Engineer: The target is a bacterial protein containing a phosphomevalonate dehydratase small subunit-like domain. The site combines a largely hydrophobic helical surface with neighbouring loops, and the binder is a 72-residue helical minibinder.

Target: MITIKAKPVTKGVAEGEALVSRMPISFTGGMDPDTGNIREPGHDLEGKSVAGKILVFPTGKGSTTGSWQFYAAFKRGCAPKGILNLKAEGVVAVSAIITGTPMVHEPELDFLEIIKTGDFVRINADEGYVEIHQK

Starting binder: DNERKEKAFQATLVKIVNDFFETGNFDKAYRDLRALMRAVLEGSKGNEELNEILVDHVNRVGKFLEFWEARQ

Co-folded model of the target and the binder:
Amino acid sequence: MITIKAKPVTKGVAEGEALVSRMPISFTGGMDPDTGNIREPGHDLEGKSVAGKILVFPTGKGSTTGSWQFYAAFKRGCAPKGILNLKAEGVVAVSAIITGTPMVHEPELDFLEIIKTGDFVRINADEGYVEIHQK
Amino acid sequence: DNERKEKAFQATLVKIVNDFFETGNFDKAYRDLRALMRAVLEGSKGNEELNEILVDHVNRVGKFLEFWEARQ
């Protein structure tokens, strides 16, 4: 088990299976809110669902309406249950805020170098750390 | 229309948070958020359910500005 300190963006605790991308994610057009599937052509998560995952990626991109698409996914049970970023930006941050999704960013060690898809991850945004159980 | 109102609202809310992440300016973020709340309340003709959602989103962002400020 590895523990990494990170800055909280929101509050709360979440745990589950990590889904890791090395590419920015757009919630506007890049994710289907009815399924949680990433649908941006050429994205490293293309065809995979973010639903119920601890979603790990460098940062968000795309339209400012992406927070609304995230909110729609959340209401449909298709949103990730926790978010780890290298550097938060406003679309993802607002998305996490309006849905109560635990989120941290700016980790002391690079999440993308340490966490692999399928690892069990626990976010504690209240205390500002992440626990990783590598498989 | 309601769809246009939703898009403009989300764009403004996201801009407030992005500007804050870039500048760290709490006073401006609070002022902009209060202005957004006022606009939602004053423009709230016709769709009470939508307006309740928008008010809730503004309030949540405001609570997290306070949370971030307390951690300085």

Analyst: All structures and binding outcomes here are computed, with no measurements behind them. Binder helix 1 lies across target W68, G90 and V94, while helix 3 runs from target Y71 past I98 and I97 to the loop holding P8 and K11.

Engineer: Binder F21, in helix 1, rests on target A93. Does F21L make the binder stick better?

Analyst: Yes, predicted binding improves. Leucine settles against target A88 and E89 instead, so a compact aliphatic group may suit this loop better than a rigid ring. F21L joins the baseline.

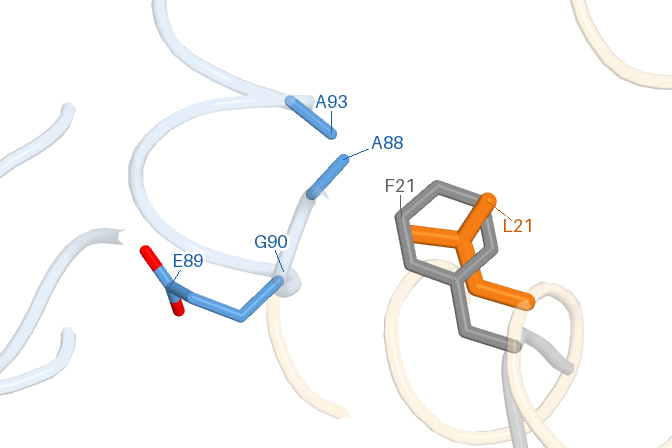
F21L near target A88, E89 and A93, with the old side chain gray, the new one orange and target residues blue. These views use one predicted model apiece and draw its polar contacts as dashes; the text goes by what most predictions agree on, which may be fewer bonds.

Engineer: Binder N18 touches target G90 and hydrogen-bonds to its backbone. Can I order N18Y without worrying about losing binding?

Analyst: No, binding is expected to drop. Tyrosine still meets G90 but loses the hydrogen bond, and its long ring may fit awkwardly so near the target's backbone. N18 stays.

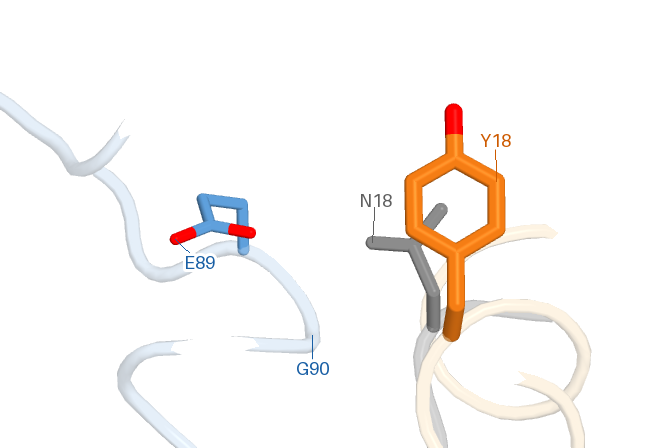
N18Y beside target E89 and G90.

Engineer: Binder N18 bonds to target G90, L21 meets target A88 and E89, and R60 in helix 3 leans on target I98. Does N18V+L21Y+R60K outperform the baseline?

Analyst: No, it is predicted to underperform badly. Valine only grazes G90, tyrosine shifts to target A93, and lysine keeps I98 while hydrogen-bonding to its backbone. Returning a ring to position 21 may contribute, but the three effects cannot be separated.

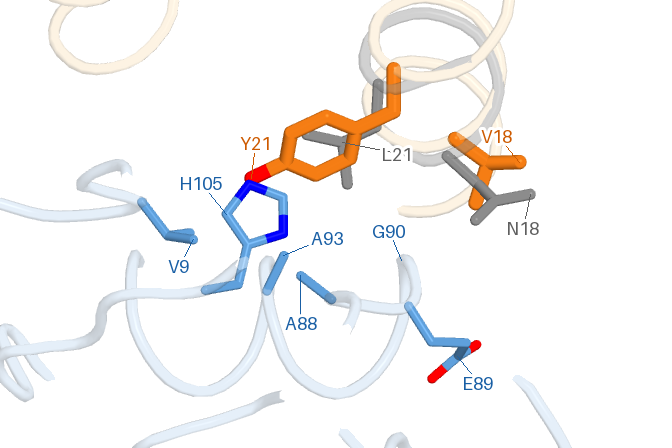
L21Y and N18V with target A88, E89, G90 and A93.

Engineer: Binder Q10, in helix 1, hydrogen-bonds to target S67 and lies against target W68. Changing it along with the same L21 and R60 gives Q10V+L21S+R60V. How does that look?

Analyst: Very poor; modelled binding deteriorates sharply, and no reliable bound arrangement emerges. Shortening three contacting side chains plausibly removes too much interface, though none can be blamed alone.

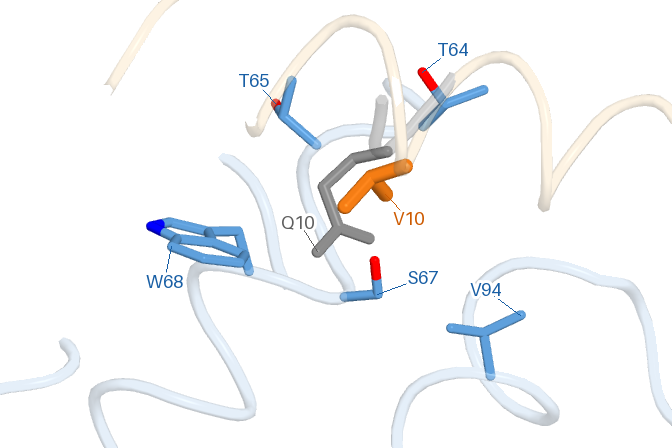
Q10V, overlaid on the earlier design's pose, near target S67 and W68.

Engineer: Binder V17, in helix 1, sits on target V94. Is binding preserved with V17W?

Analyst: No, predicted binding is greatly reduced, and the binder's placement becomes uncertain. Tryptophan is probably too large for the space valine fills between the helices.

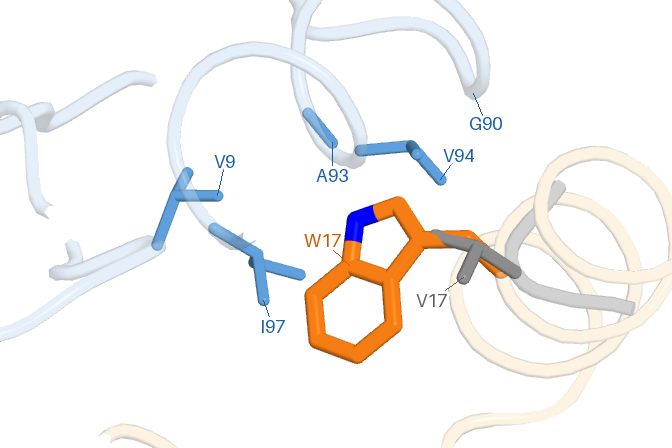
V17W among target A93, V94 and I97.

Engineer: Binder V61, in helix 3, only brushes target I97. Does V61W give a better hold?

Analyst: No, computed binding is much worse, with no dependable pose to inspect. A light contact need not mean spare room, and the indole may clash with the target or the binder's own helices.

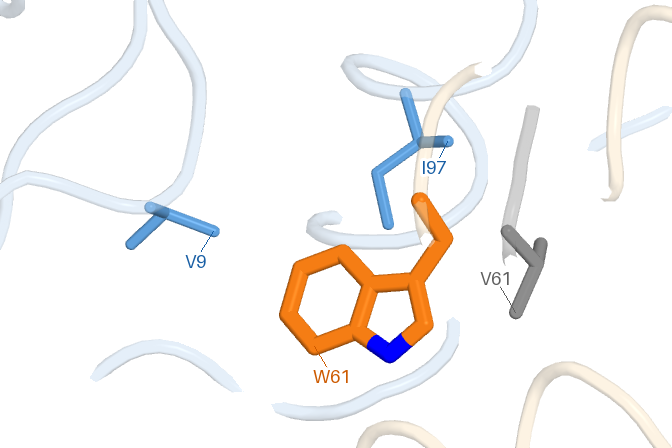
V61W near target V9 and I97.

Engineer: Binder K7 touches target T65, Q10 engages target S67 and W68, and V17 covers target V94. Is K7Y+Q10E+V17Y safe to order?

Analyst: No, binding is expected to fall steeply, and the complex is too uncertain to assign contacts. Another large ring at 17 is a suspect, but so are the charge changes at 7 and 10.

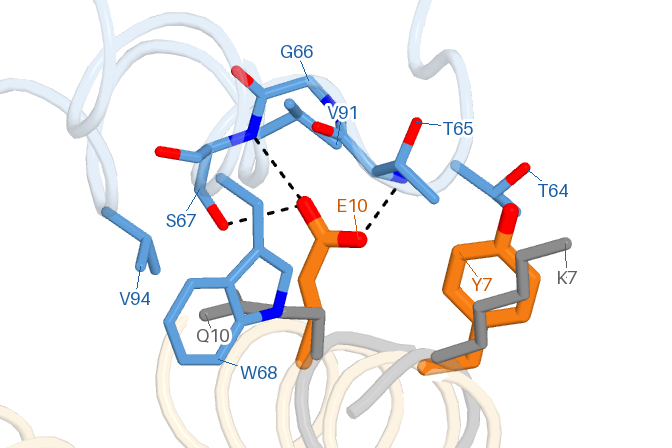
Q10E and K7Y around target T65, S67 and W68.

Engineer: Binder I53, in helix 3, lies against target W68 and Y71. Does I53F beat the baseline?

Analyst: No, it underperforms in the prediction. Phenylalanine reaches both rings and binder Q10 gains a hydrogen bond to target W68, but binder H57 loses contact with that tryptophan. The larger side chain may disturb its neighbour's fit.

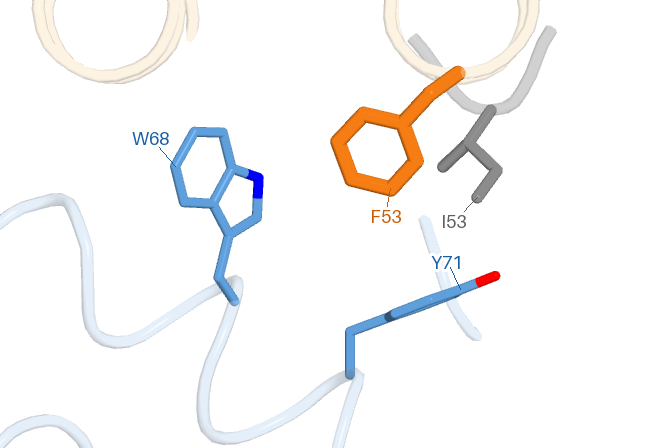
I53F beside target W68 and Y71.

Engineer: Binder H57 itself touches target W68, Y71 and I98. How does H57I look?

Analyst: Poor; predicted binding deteriorates. Isoleucine loses Y71 and keeps the other two. Helix 1 contacts change too: binder F9 replaces E6 on target W68, and binder Q10 replaces K7 on target T65 while losing its bond to target S67. Histidine's flat ring may help seat the binder.

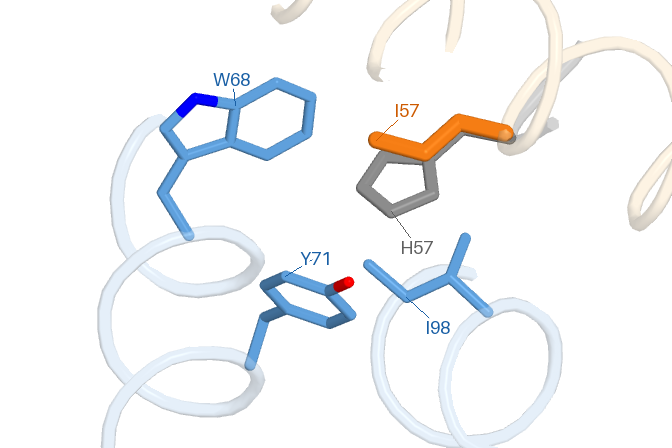
H57I with target W68, Y71 and I98.

Engineer: Binder A11, in helix 1, scarcely reaches target T64. Does binding survive A11S?

Analyst: Yes, it is essentially preserved in the model. Serine hydrogen-bonds to T64, which may only repay the cost of taking water off the hydroxyl. The baseline keeps alanine.

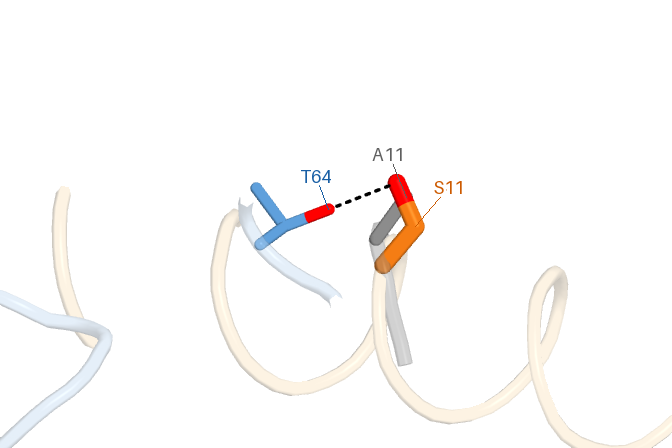
A11S next to target T64.

Engineer: Binder F67, late in helix 3, rests against target loop residue K11. Does F67L help the binder stick?

Analyst: No, predicted binding worsens. Leucine retains K11 and binder R60 gains a hydrogen bond to the target's I98 backbone, while binder K7 leaves target T65. A broad ring may cover this loop better.

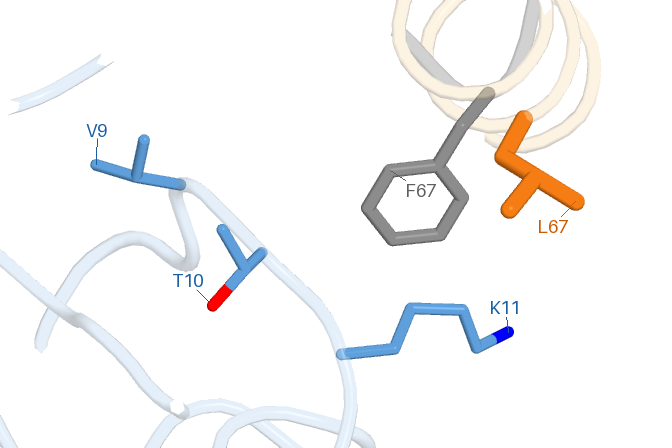
F67L along target V9, T10 and K11.

Engineer: Binder E6, early in helix 1, lies on target W68. Can I order E6I without risking binding?

Analyst: Yes, binding is predicted to improve greatly. Isoleucine touches the same tryptophan, so the gain likely comes from covering the indole with hydrocarbon in place of a charged group that prefers water. The baseline is now E6I+F21L.

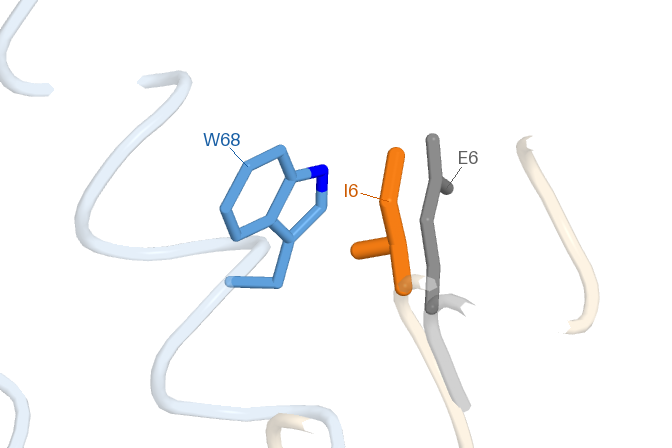
E6I against target W68.

Engineer: Binder L13 contacts target V94, L21 contacts target A88 and E89, and F67 now spans target P8 and K11. Does L13I+L21K+F67L outperform that baseline?

Analyst: No, its predicted binding falls far short, and no trustworthy pose results. F67L is unfavorable alone; altered branching at 13 or a charge at 21 may add to the loss.

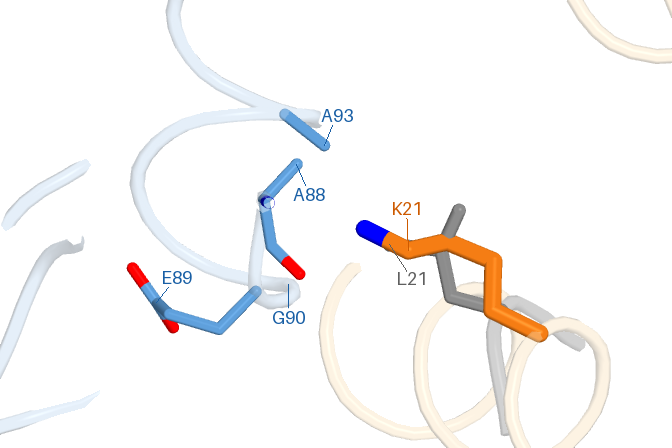
L21K, overlaid on the earlier design's pose, near target A88 and E89.

Engineer: The binder has its own W68, in helix 3, which skims target K7, P8 and V9. How does W68Q look?

Analyst: Promising: computed binding improves. Glutamine hydrogen-bonds to the backbone of target P8 and V9. Exposed loop backbone probably gains more from an amide partner than from a loosely placed ring. W68Q is carried forward.

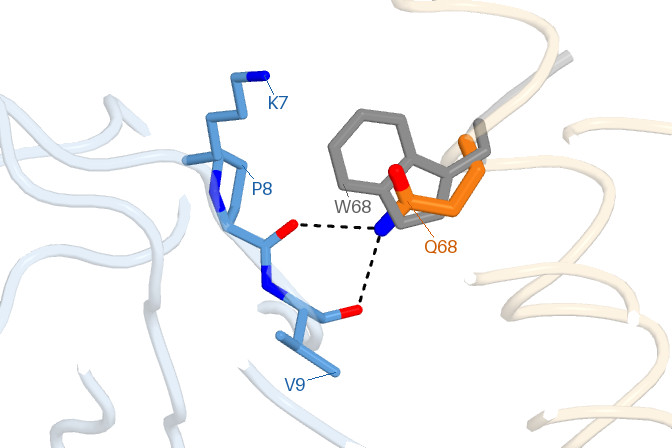
Binder W68Q beside target K7, P8 and V9.

Engineer: Binder Q10 still bonds to target S67 and touches target W68. Is binding preserved with Q10I?

Analyst: Yes, predicted binding is about the same. Isoleucine keeps the tryptophan contact without the hydrogen bond, suggesting that the bond adds little or that hydrophobic contact compensates. Q10 stays.

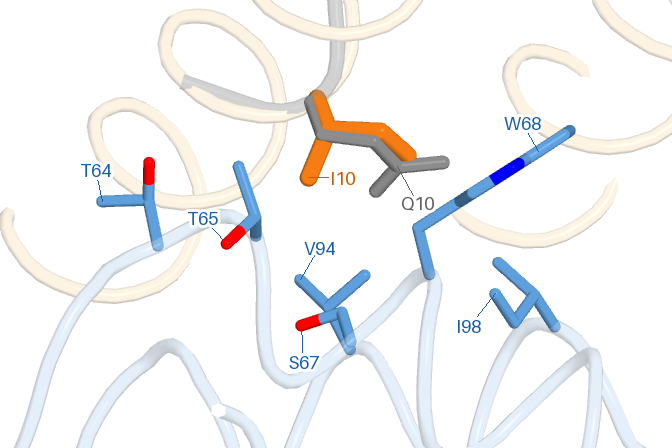
Q10I among target S67, W68, V94 and I98.

Engineer: Binder N18 bonds to target G90, whereas binder F9 in helix 1 and K63 in helix 3 make no consistent target contact. Does F9V+N18S+K63D stick better?

Analyst: Yes, modelled binding improves, and all three mutations enter the baseline. Serine hardly reaches G90. Binder E3 and K7 gain target W68, and Q10 sits against target S67. Binder K7, V17 and L21 lose target T65, I97 and A88, respectively. Helix 1 may tilt toward the tryptophan, but the contacts do not clearly explain the gain, and this trial isolates no single mutation.

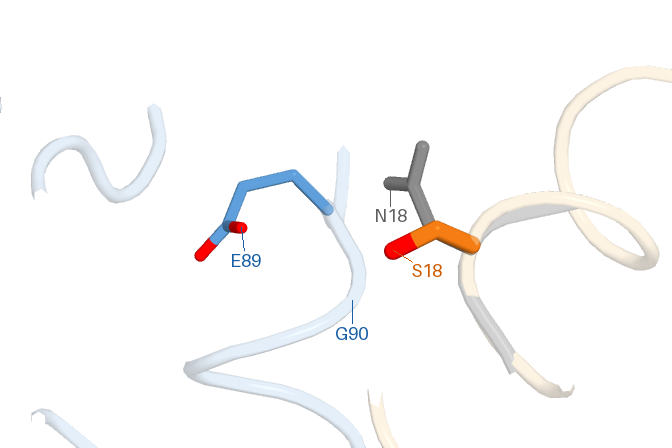
N18S near target E89 and G90.

Engineer: With binder S18 just grazing target G90, can I order S18H without losing binding?

Analyst: Yes, binding is expected to hold steady. Histidine touches target E89 and G90 and restores the backbone hydrogen bond, while binder L21 regains target A88. These extra contacts apparently bring little net benefit, so S18 remains.

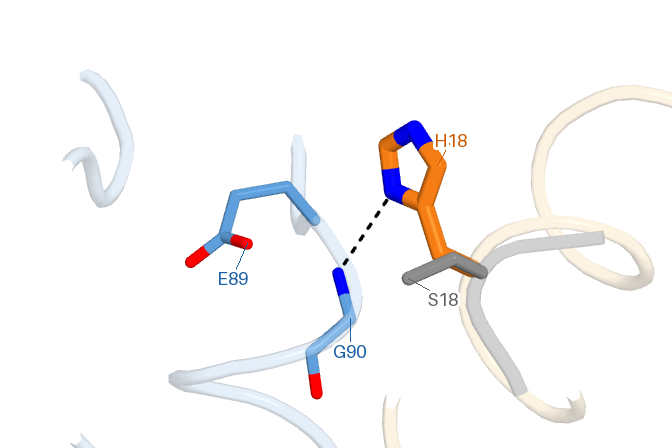
S18H beside target E89 and G90.

Engineer: Binder H57 now lies against target Y71 and I98. Does H57V outperform the baseline?

Analyst: No, it is predicted to underperform. Valine keeps only I98. Binder K7 moves from target W68 to T65, E3 leaves that tryptophan, and Q10 loses packing against target S67, although binder V17 and I53 gain target I97 and W68, respectively. Both aliphatic replacements at 57 lose target Y71, which suggests that this contact matters.

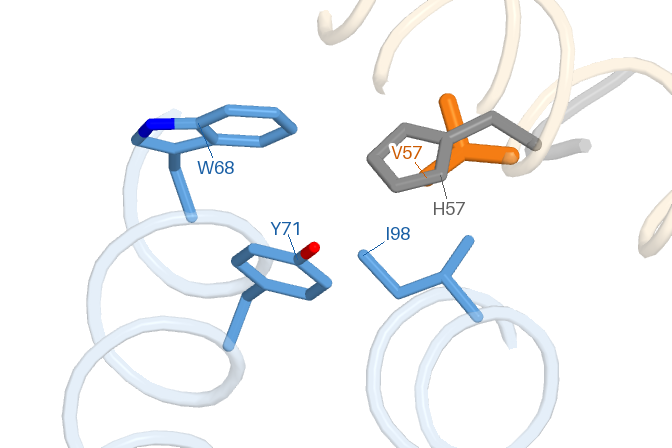
H57V with target W68, Y71 and I98.

Engineer: Which design comes out best overall?

Analyst: The one carrying E6I+F9V+N18S+F21L+K63D+W68Q. It is predicted to bind far better than the start, with a confidently modelled interface.

Its sequence is: DNERKIKAVQATLVKIVSDFLETGNFDKAYRDLRALMRAVLEGSKGNEELNEILVDHVNRVGDFLEFQEARQ

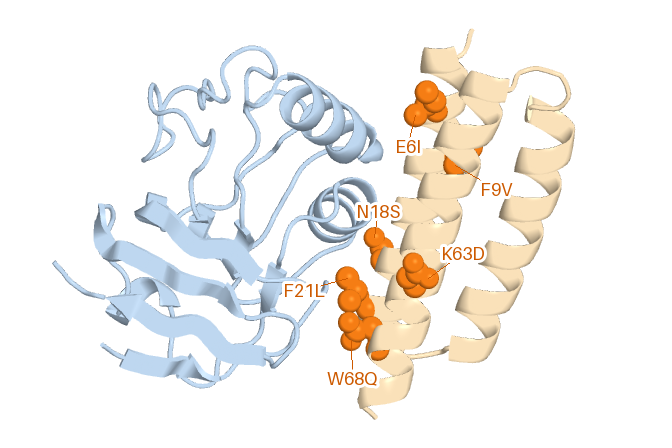
The whole final complex, with the target pale blue, the binder pale orange and side chains that differ from the start as orange spheres.

Engineer: What does this target want from a binder?

Analyst: The predictions favor hydrophobic cover for target W68, most clearly from isoleucine at binder position 6. Binder position 10, beside it, accepts glutamine or isoleucine. Further along helix 1, aliphatic L13, V14 and V17 surround target V94, and leucine is preferred to phenylalanine at 21, by target E89.

On helix 3, they favor histidine at 57 against target Y71 and I98, phenylalanine at 67 over the target's P8 to K11 loop, and glutamine at 68 to bond with that loop's backbone. Binder R60 and F64 cover target I97, though neither is varied alone.

They argue against large aromatics at binder positions 17, 18, 53 and 61, and against trading the rings at 57 and 67 for branched aliphatics. An extra hydrogen bond is not enough reason for a mutation, since those added at 11 and 18 leave predicted binding about where it is.